# Designing a minibinder for lumazine synthase

The target is 6,7-dimethyl-8-ribityllumazine synthase from Gemmatimonas aurantiaca.

Target sequence: MAEFSGEPRGEGRRIVVVASRFNEGVTVPLAEGAVSALVGKGVAFDNIDVLWVPGAWELPVAVRRALSSERYDAAVAVGAVIRGDTPHFDIVAGETARGLMEASRDFDVPVTLGLLTTDTLEQAEARAGGVHGNKGADAALAALEVLDLFDRALPANDYDEDGE

Starting minibinder: NDFDDFDVEAIERMLRAVPDPRAELKSLRFQLRAIESLYNEHVTEGTDLSEAQVEELKTLIRYLKLQIKITTRIIQ

Predicted structure:
Amino acid sequence: MAEFSGEPRGEGRRIVVVASRFNEGVTVPLAEGAVSALVGKGVAFDNIDVLWVPGAWELPVAVRRALSSERYDAAVAVGAVIRGDTPHFDIVAGETARGLMEASRDFDVPVTLGLLTTDTLEQAEARAGGVHGNKGADAALAALEVLDLFDRALPANDYDEDGE
Amino acid sequence: NDFDDFDVEAIERMLRAVPDPRAELKSLRFQLRAIESLYNEHVTEGTDLSEAQVEELKTLIRYLKLQIKITTRIIQ
């Protein structure tokens, strides 16, 4: 039996952070935490793009468009859906998460979730740089860790080397 | 001058060509906060960054501060 795990290594990685503007008091710190974590693990600053979308509902289509460009090794999605903000909380939270999972699966590229789904604003703030850490940073580190795991244990098949 | 190693005139020409300087200022402040947070973590708690990476970080902070200064002046 062989066991593998990745390290959050950023050198040479190209990462897109896709962030929702809705609940900016939460989502801006989530995005800041994601960028800080990526650079802190060696991702070149110029290899990080940040895309801002109006709300969590738009995260999956933006991630899908970014991944279809083939410019990125992974995506980090950040957003906040707070129960009191919408009568359709369960639908928005569930369909957003499902859409992000489908994008990751369809492109075979890590898409990690810094999407907060909480009952209150205070719960979201606590996880966006407060007493419970930063879920945007956690999602960024998870993306790098998964990329490193794949490189070590499950490298993509690379065709079309000319005879050598 | 803290900015002696930058081509200030070239940076100003670039920033004056930006279509929406208020949006640019918001973006620059976001970038500076993210990078300063990392630098403060390095100083207070330590990080895995090499000495060369820390120097690049400090240069980036100065570069972002210069761009913010110029963009603020363009808006006013």

Every structure and outcome here is computed, and none comes from a binding measurement.

## Round 1: A34L

Problem: What happens when Ala34, in the binder's second helix, becomes leucine?

Solution: The design ranks far worse. Ala34 rests against the target's Glu32 and Val35 and makes a backbone hydrogen bond to Ser36. With leucine, no reliable complex is predicted, probably because the helices lie too close here for its bulk.

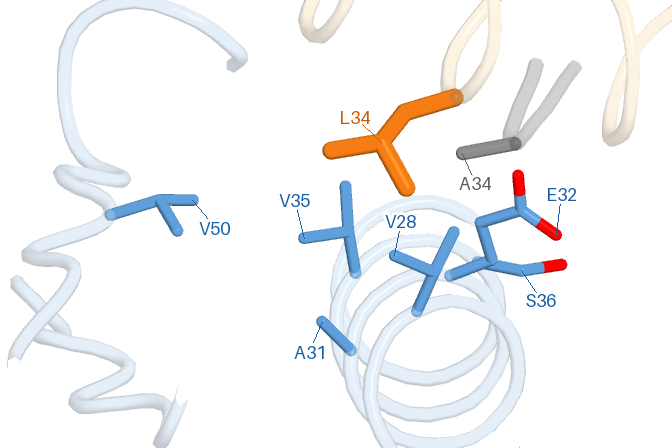
A34L beside target Glu32, Val35 and Ser36, with the old side chain gray, the new one orange and target residues blue. Throughout, dashed lines are the polar contacts of just the one model drawn; some don't hold up in repeat predictions, and the text doesn't count them.

## Round 2: K69E

Problem: How does reversing a charge in the binder's third helix affect the starting design?

Solution: Predicted affinity increases, and K69E enters the working design. Neither lysine nor glutamate touches the target consistently, so contacts do not explain the gain.

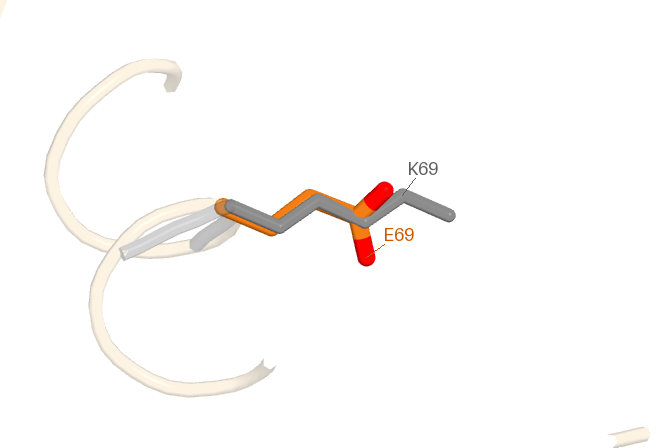
K69E, with no target residue near enough to draw.

## Round 3: Q31N

Problem: Does it matter if Gln31, in the binder's second helix, is one carbon shorter?

Solution: Predicted binding is greatly reduced. Gln31 lies against the target's Phe45, whereas the asparagine variant has no dependable placement. The shorter side chain may fail to reach the ring, and asparagine also suits helices less well.

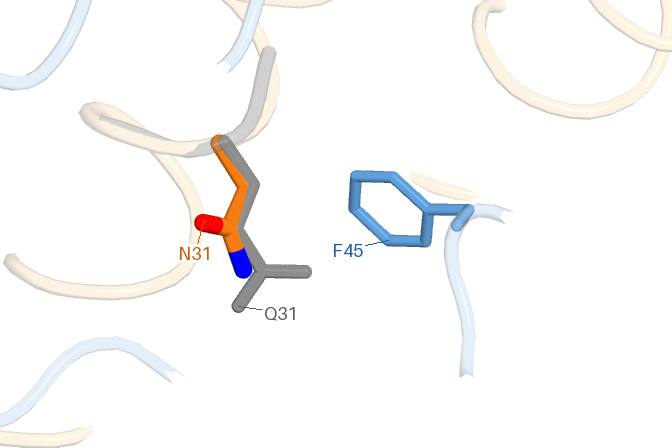
Q31N laid onto the earlier design's pose, near target Phe45.

## Round 4: L49Q

Problem: What does glutamine do in place of the binder's loop residue Leu49?

Solution: The calculation strongly disfavors it. Leu49 covers the target's Gly40, and with glutamine the binding arrangement becomes uncertain. Glycine leaves backbone exposed, and a nonpolar side chain plausibly packs there better than a water-seeking amide.

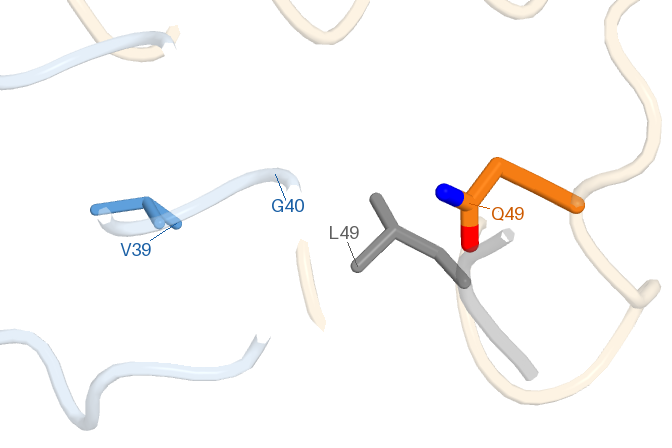
L49Q near target Val39 and Gly40.

## Round 5: D20N and A34V

Problem: How does the binder fare with asparagine at loop position 20 and valine at 34?

Solution: It ranks far lower. Position 20 has no lasting target contact before or after. Val34 keeps alanine's packing against the target's Glu32 and Val35 and also presses on Ser36. Crowding would fit round 1, but the paired mutations leave the cause unsettled.

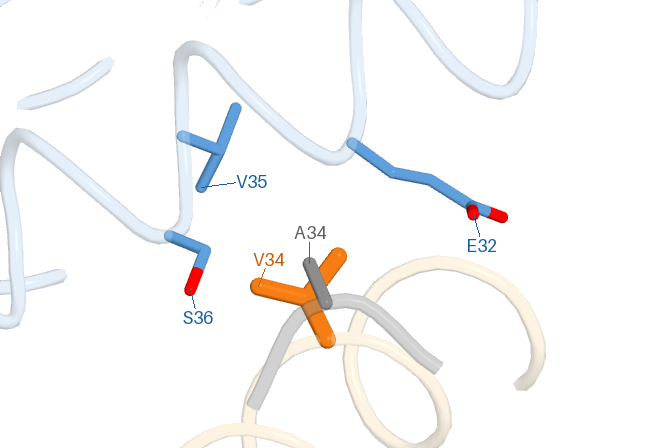
A34V beside target Glu32, Val35 and Ser36.

## Round 6: Q31M and I35L

Problem: What follows from placing methionine at 31 and leucine at 35 in the binder's second helix?

Solution: Predicted affinity decreases. Met31 still meets the target's Phe45, and Leu35 touches Val39 and Phe45 as isoleucine does. These unchanged partners explain little and implicate neither mutation alone.

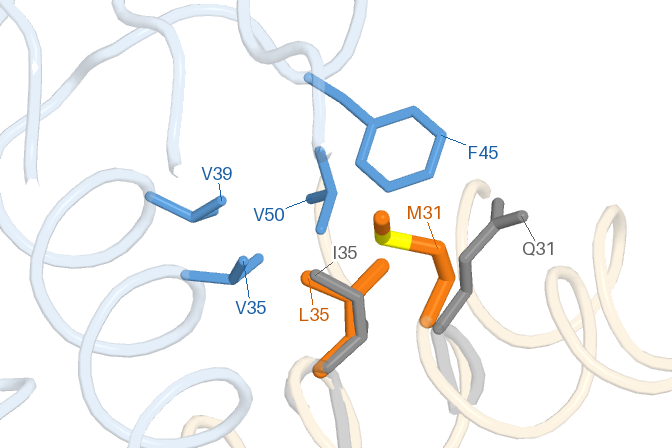
Q31M and I35L near target Val35, Val39, Phe45 and Val50.

## Round 7: F30Y and L60F

Problem: How do a hydroxyl on the binder's Phe30 and an aromatic ring at 60, in its third helix, perform together?

Solution: The pair ranks much worse. Phe30 sits among the target's Ala31, Glu32, Val35 and Trp52, while Leu60 leans on Phe45. The variant yields no trustworthy pose. Burying a hydroxyl could be costly, or the new ring could be too bulky.

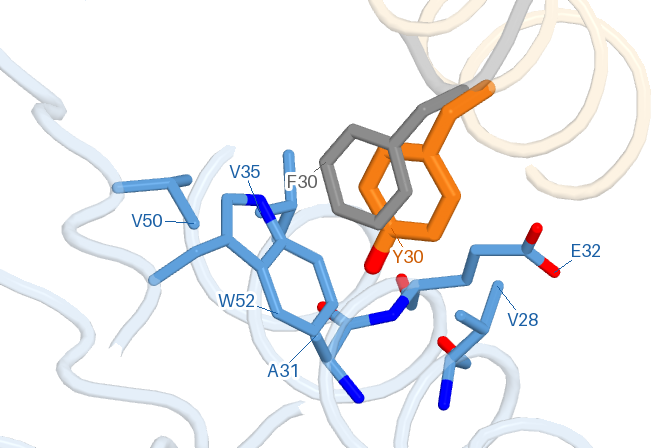
F30Y laid onto the earlier design's pose, among target Ala31, Glu32, Val35 and Trp52.

## Round 8: L49I

Problem: How does leucine's isomer compare at binder position 49?

Solution: Isoleucine ranks lower, although it still touches the target's Gly40. It branches closer to the backbone, so together with round 4 this suggests that shape matters as well as nonpolar character.

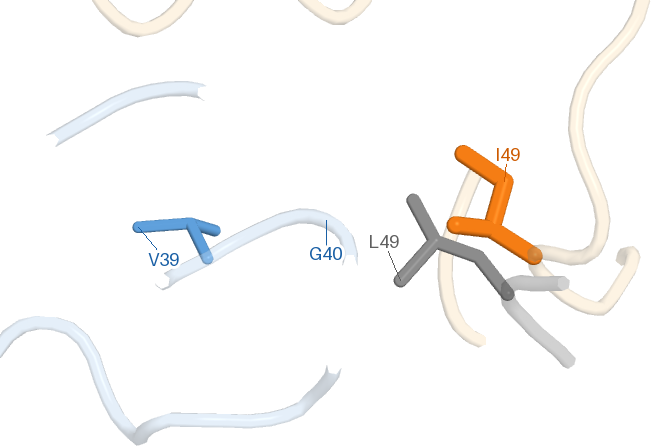
L49I near target Val39 and Gly40.

## Round 9: F30M

Problem: What if flexible methionine replaces the binder's Phe30?

Solution: Predicted affinity decreases sharply. The binder shifts, and Met30 touches the target's Glu32 and Val50 while giving up Ala31, Val35 and Trp52. A broad, rigid ring appears to fill this largely hydrophobic patch better than a thin chain.

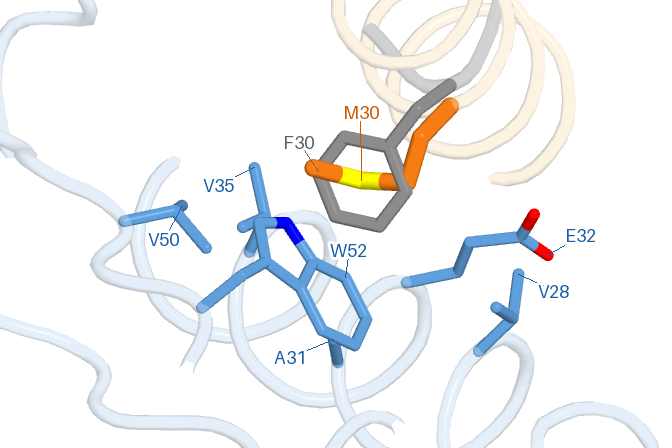
F30M among target Ala31, Glu32, Val35, Val50 and Trp52.

## Round 10: R33K

Problem: Are arginine and lysine interchangeable at position 33 of the binder's second helix?

Solution: Lysine is disfavored by the calculation. Arg33 both packs against the target's Glu32 and forms a salt bridge with it, whereas Lys33 keeps only the packing. Arginine's longer reach and forked tip probably meet the carboxylate more easily.

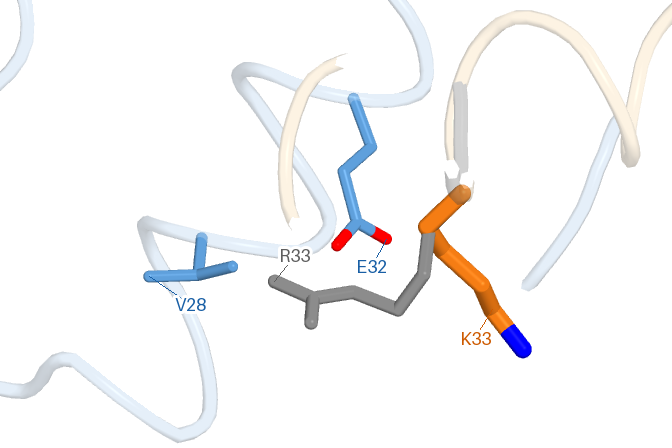
R33K near target Val28 and Glu32.

## Round 11: M14R

Problem: What is the effect of arginine replacing Met14 in the binder's first helix?

Solution: The design ranks better, so M14R joins K69E in the working design. Neither side chain holds a target contact. An effect on the binder's own fold or charge is possible, but the interface offers no explanation.

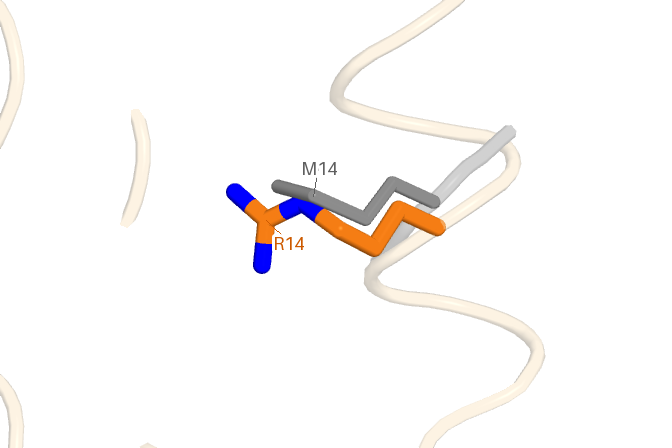
M14R, with no target residue within drawing range.

## Round 12: L38A and L60I

Problem: What comes of trimming the binder's Leu38, in the second helix, to alanine while making Leu60 isoleucine?

Solution: Predicted binding is improved, and both mutations are kept. Leu38 lies on the target's Val39 and Gly40. Ala38 instead touches Ser36 and Val39 and makes a backbone hydrogen bond to Ser36. Ile60, like leucine, meets the target's Phe45.

Elsewhere, the binder's Ser37 gains a hydrogen bond to target Ser36, and its Leu57 reaches target Val39. The binder's Gln31 and Ala34 lose contact with target Phe45 and Glu32 respectively, and its Asp48 loses a salt bridge to target Lys41. A smaller residue at 38 may let the helices settle closer, though neither mutation is tested alone.

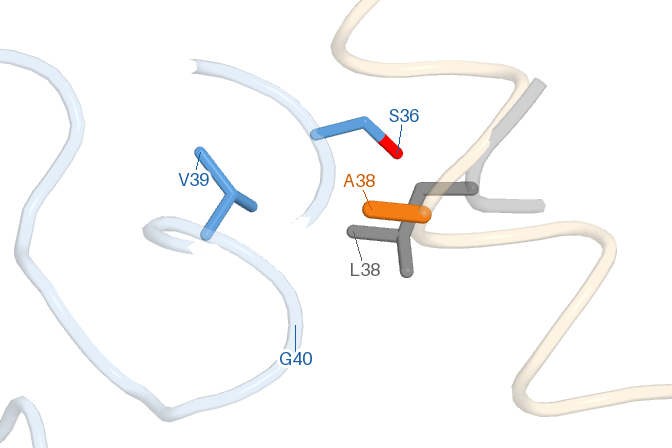
L38A beside target Ser36, Val39 and Gly40.

## Round 13: R33H and I60M

Problem: How does the updated working design respond to histidine at 33 and methionine at 60?

Solution: It ranks worse. His33 only grazes the target's Glu32, losing arginine's salt bridge, while Met60 stays against target Phe45. A short, mostly neutral histidine is the likelier cause given round 10, but methionine may contribute.

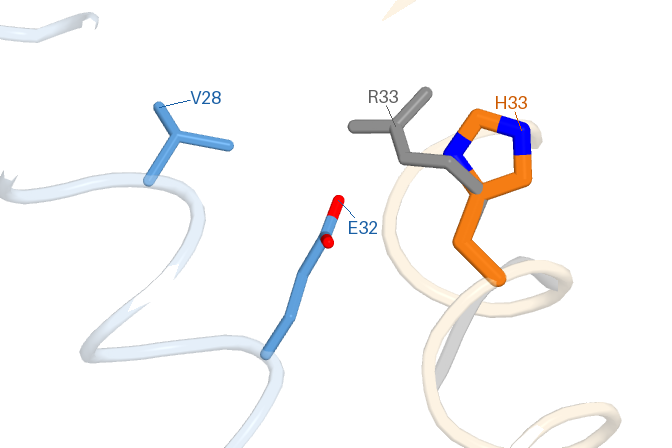
R33H near target Val28 and Glu32.

## Round 14: Q53E

Problem: What does a negative charge do at position 53 in the binder's third helix?

Solution: Predicted binding is reduced. Gln53 brushes the target's Glu11 and Gly42, but Glu53 brushes only Gly42. Repulsion from Glu11 is a reasonable guess, though these contacts are faint.

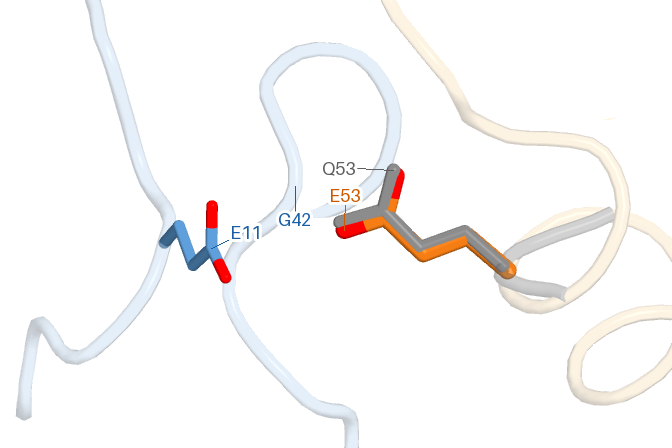
Q53E near target Glu11 and Gly42.

## Round 15: I35L

Problem: How does leucine at binder position 35 fare on its own?

Solution: Predicted binding is essentially unchanged, and the working design keeps isoleucine. Leu35 retains the target's Phe45 but lets go of Val39. This casts suspicion on Q31M in round 6, although the working design has changed since then.

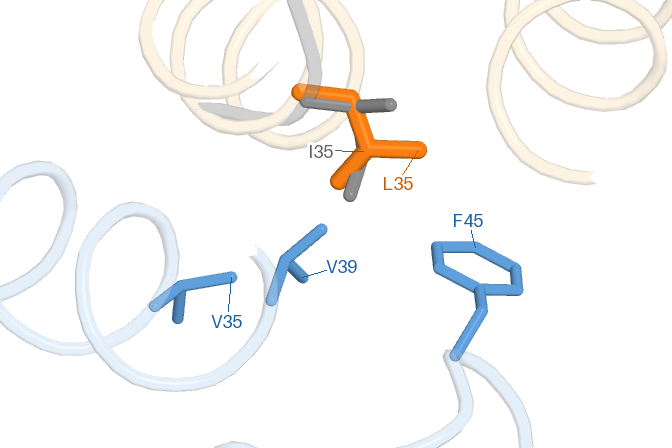
I35L near target Val35, Val39 and Phe45.

## Round 16: I60V

Problem: What happens when the binder's Ile60 is shortened to valine?

Solution: The two rank about equally, so isoleucine stays. Val60 still reaches the target's Phe45, and the binder's Ala34 regains target Glu32. Isoleucine's extra carbon seems dispensable.

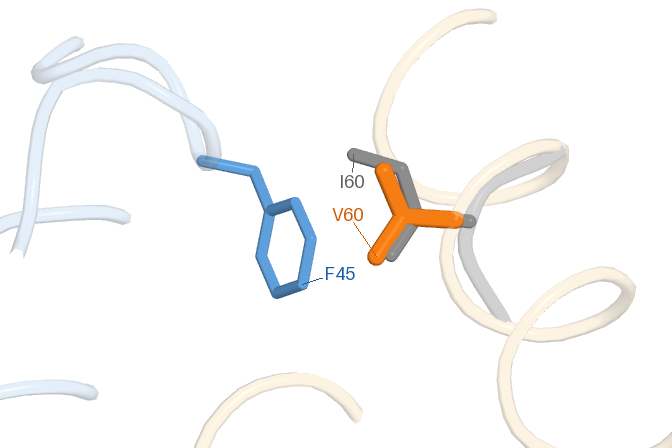
I60V beside target Phe45.

## The final design

The best design comes from round 12 and carries M14R, L38A, L60I and K69E. It ranks far better than the start, and its interface is predicted with confidence.

Final sequence: NDFDDFDVEAIERRLRAVPDPRAELKSLRFQLRAIESAYNEHVTEGTDLSEAQVEELKTIIRYLKLQIEITTRIIQ

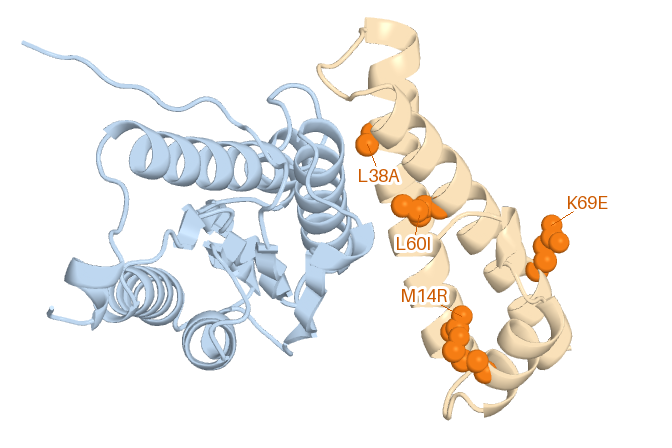
The whole final complex, with the target pale blue, the binder pale orange and side chains that differ from the start as orange spheres.

## What this target wants from a binder

The predictions favor a binder whose second helix carries most of the interface. Phenylalanine at 30 covers the target's Ala31, Glu32, Val35 and Trp52, and arginine at 33 pairs with target Glu32. Small residues appear to suit the approach to target Ser36: alanine at 34 and 38, with Ser37 adding a hydrogen bond. The binder's Lys26, never varied, pairs with target Glu24.

Around the target's Val39, Gly40 and Phe45, the calculation favors aliphatic side chains on the binder: isoleucine or leucine at 35, leucine at 49, and isoleucine or valine at 60, supported by the untested Leu57. Arg14 and Glu69 are favored without steady target contacts.

On the binder, the predictions argue against methionine at 30, asparagine at 31, lysine at 33, leucine at 34, glutamine or isoleucine at 49, and glutamate at 53. Tyr30, Met31, His33, Val34 and Phe60 also warrant caution, though each is disfavored only alongside another mutation.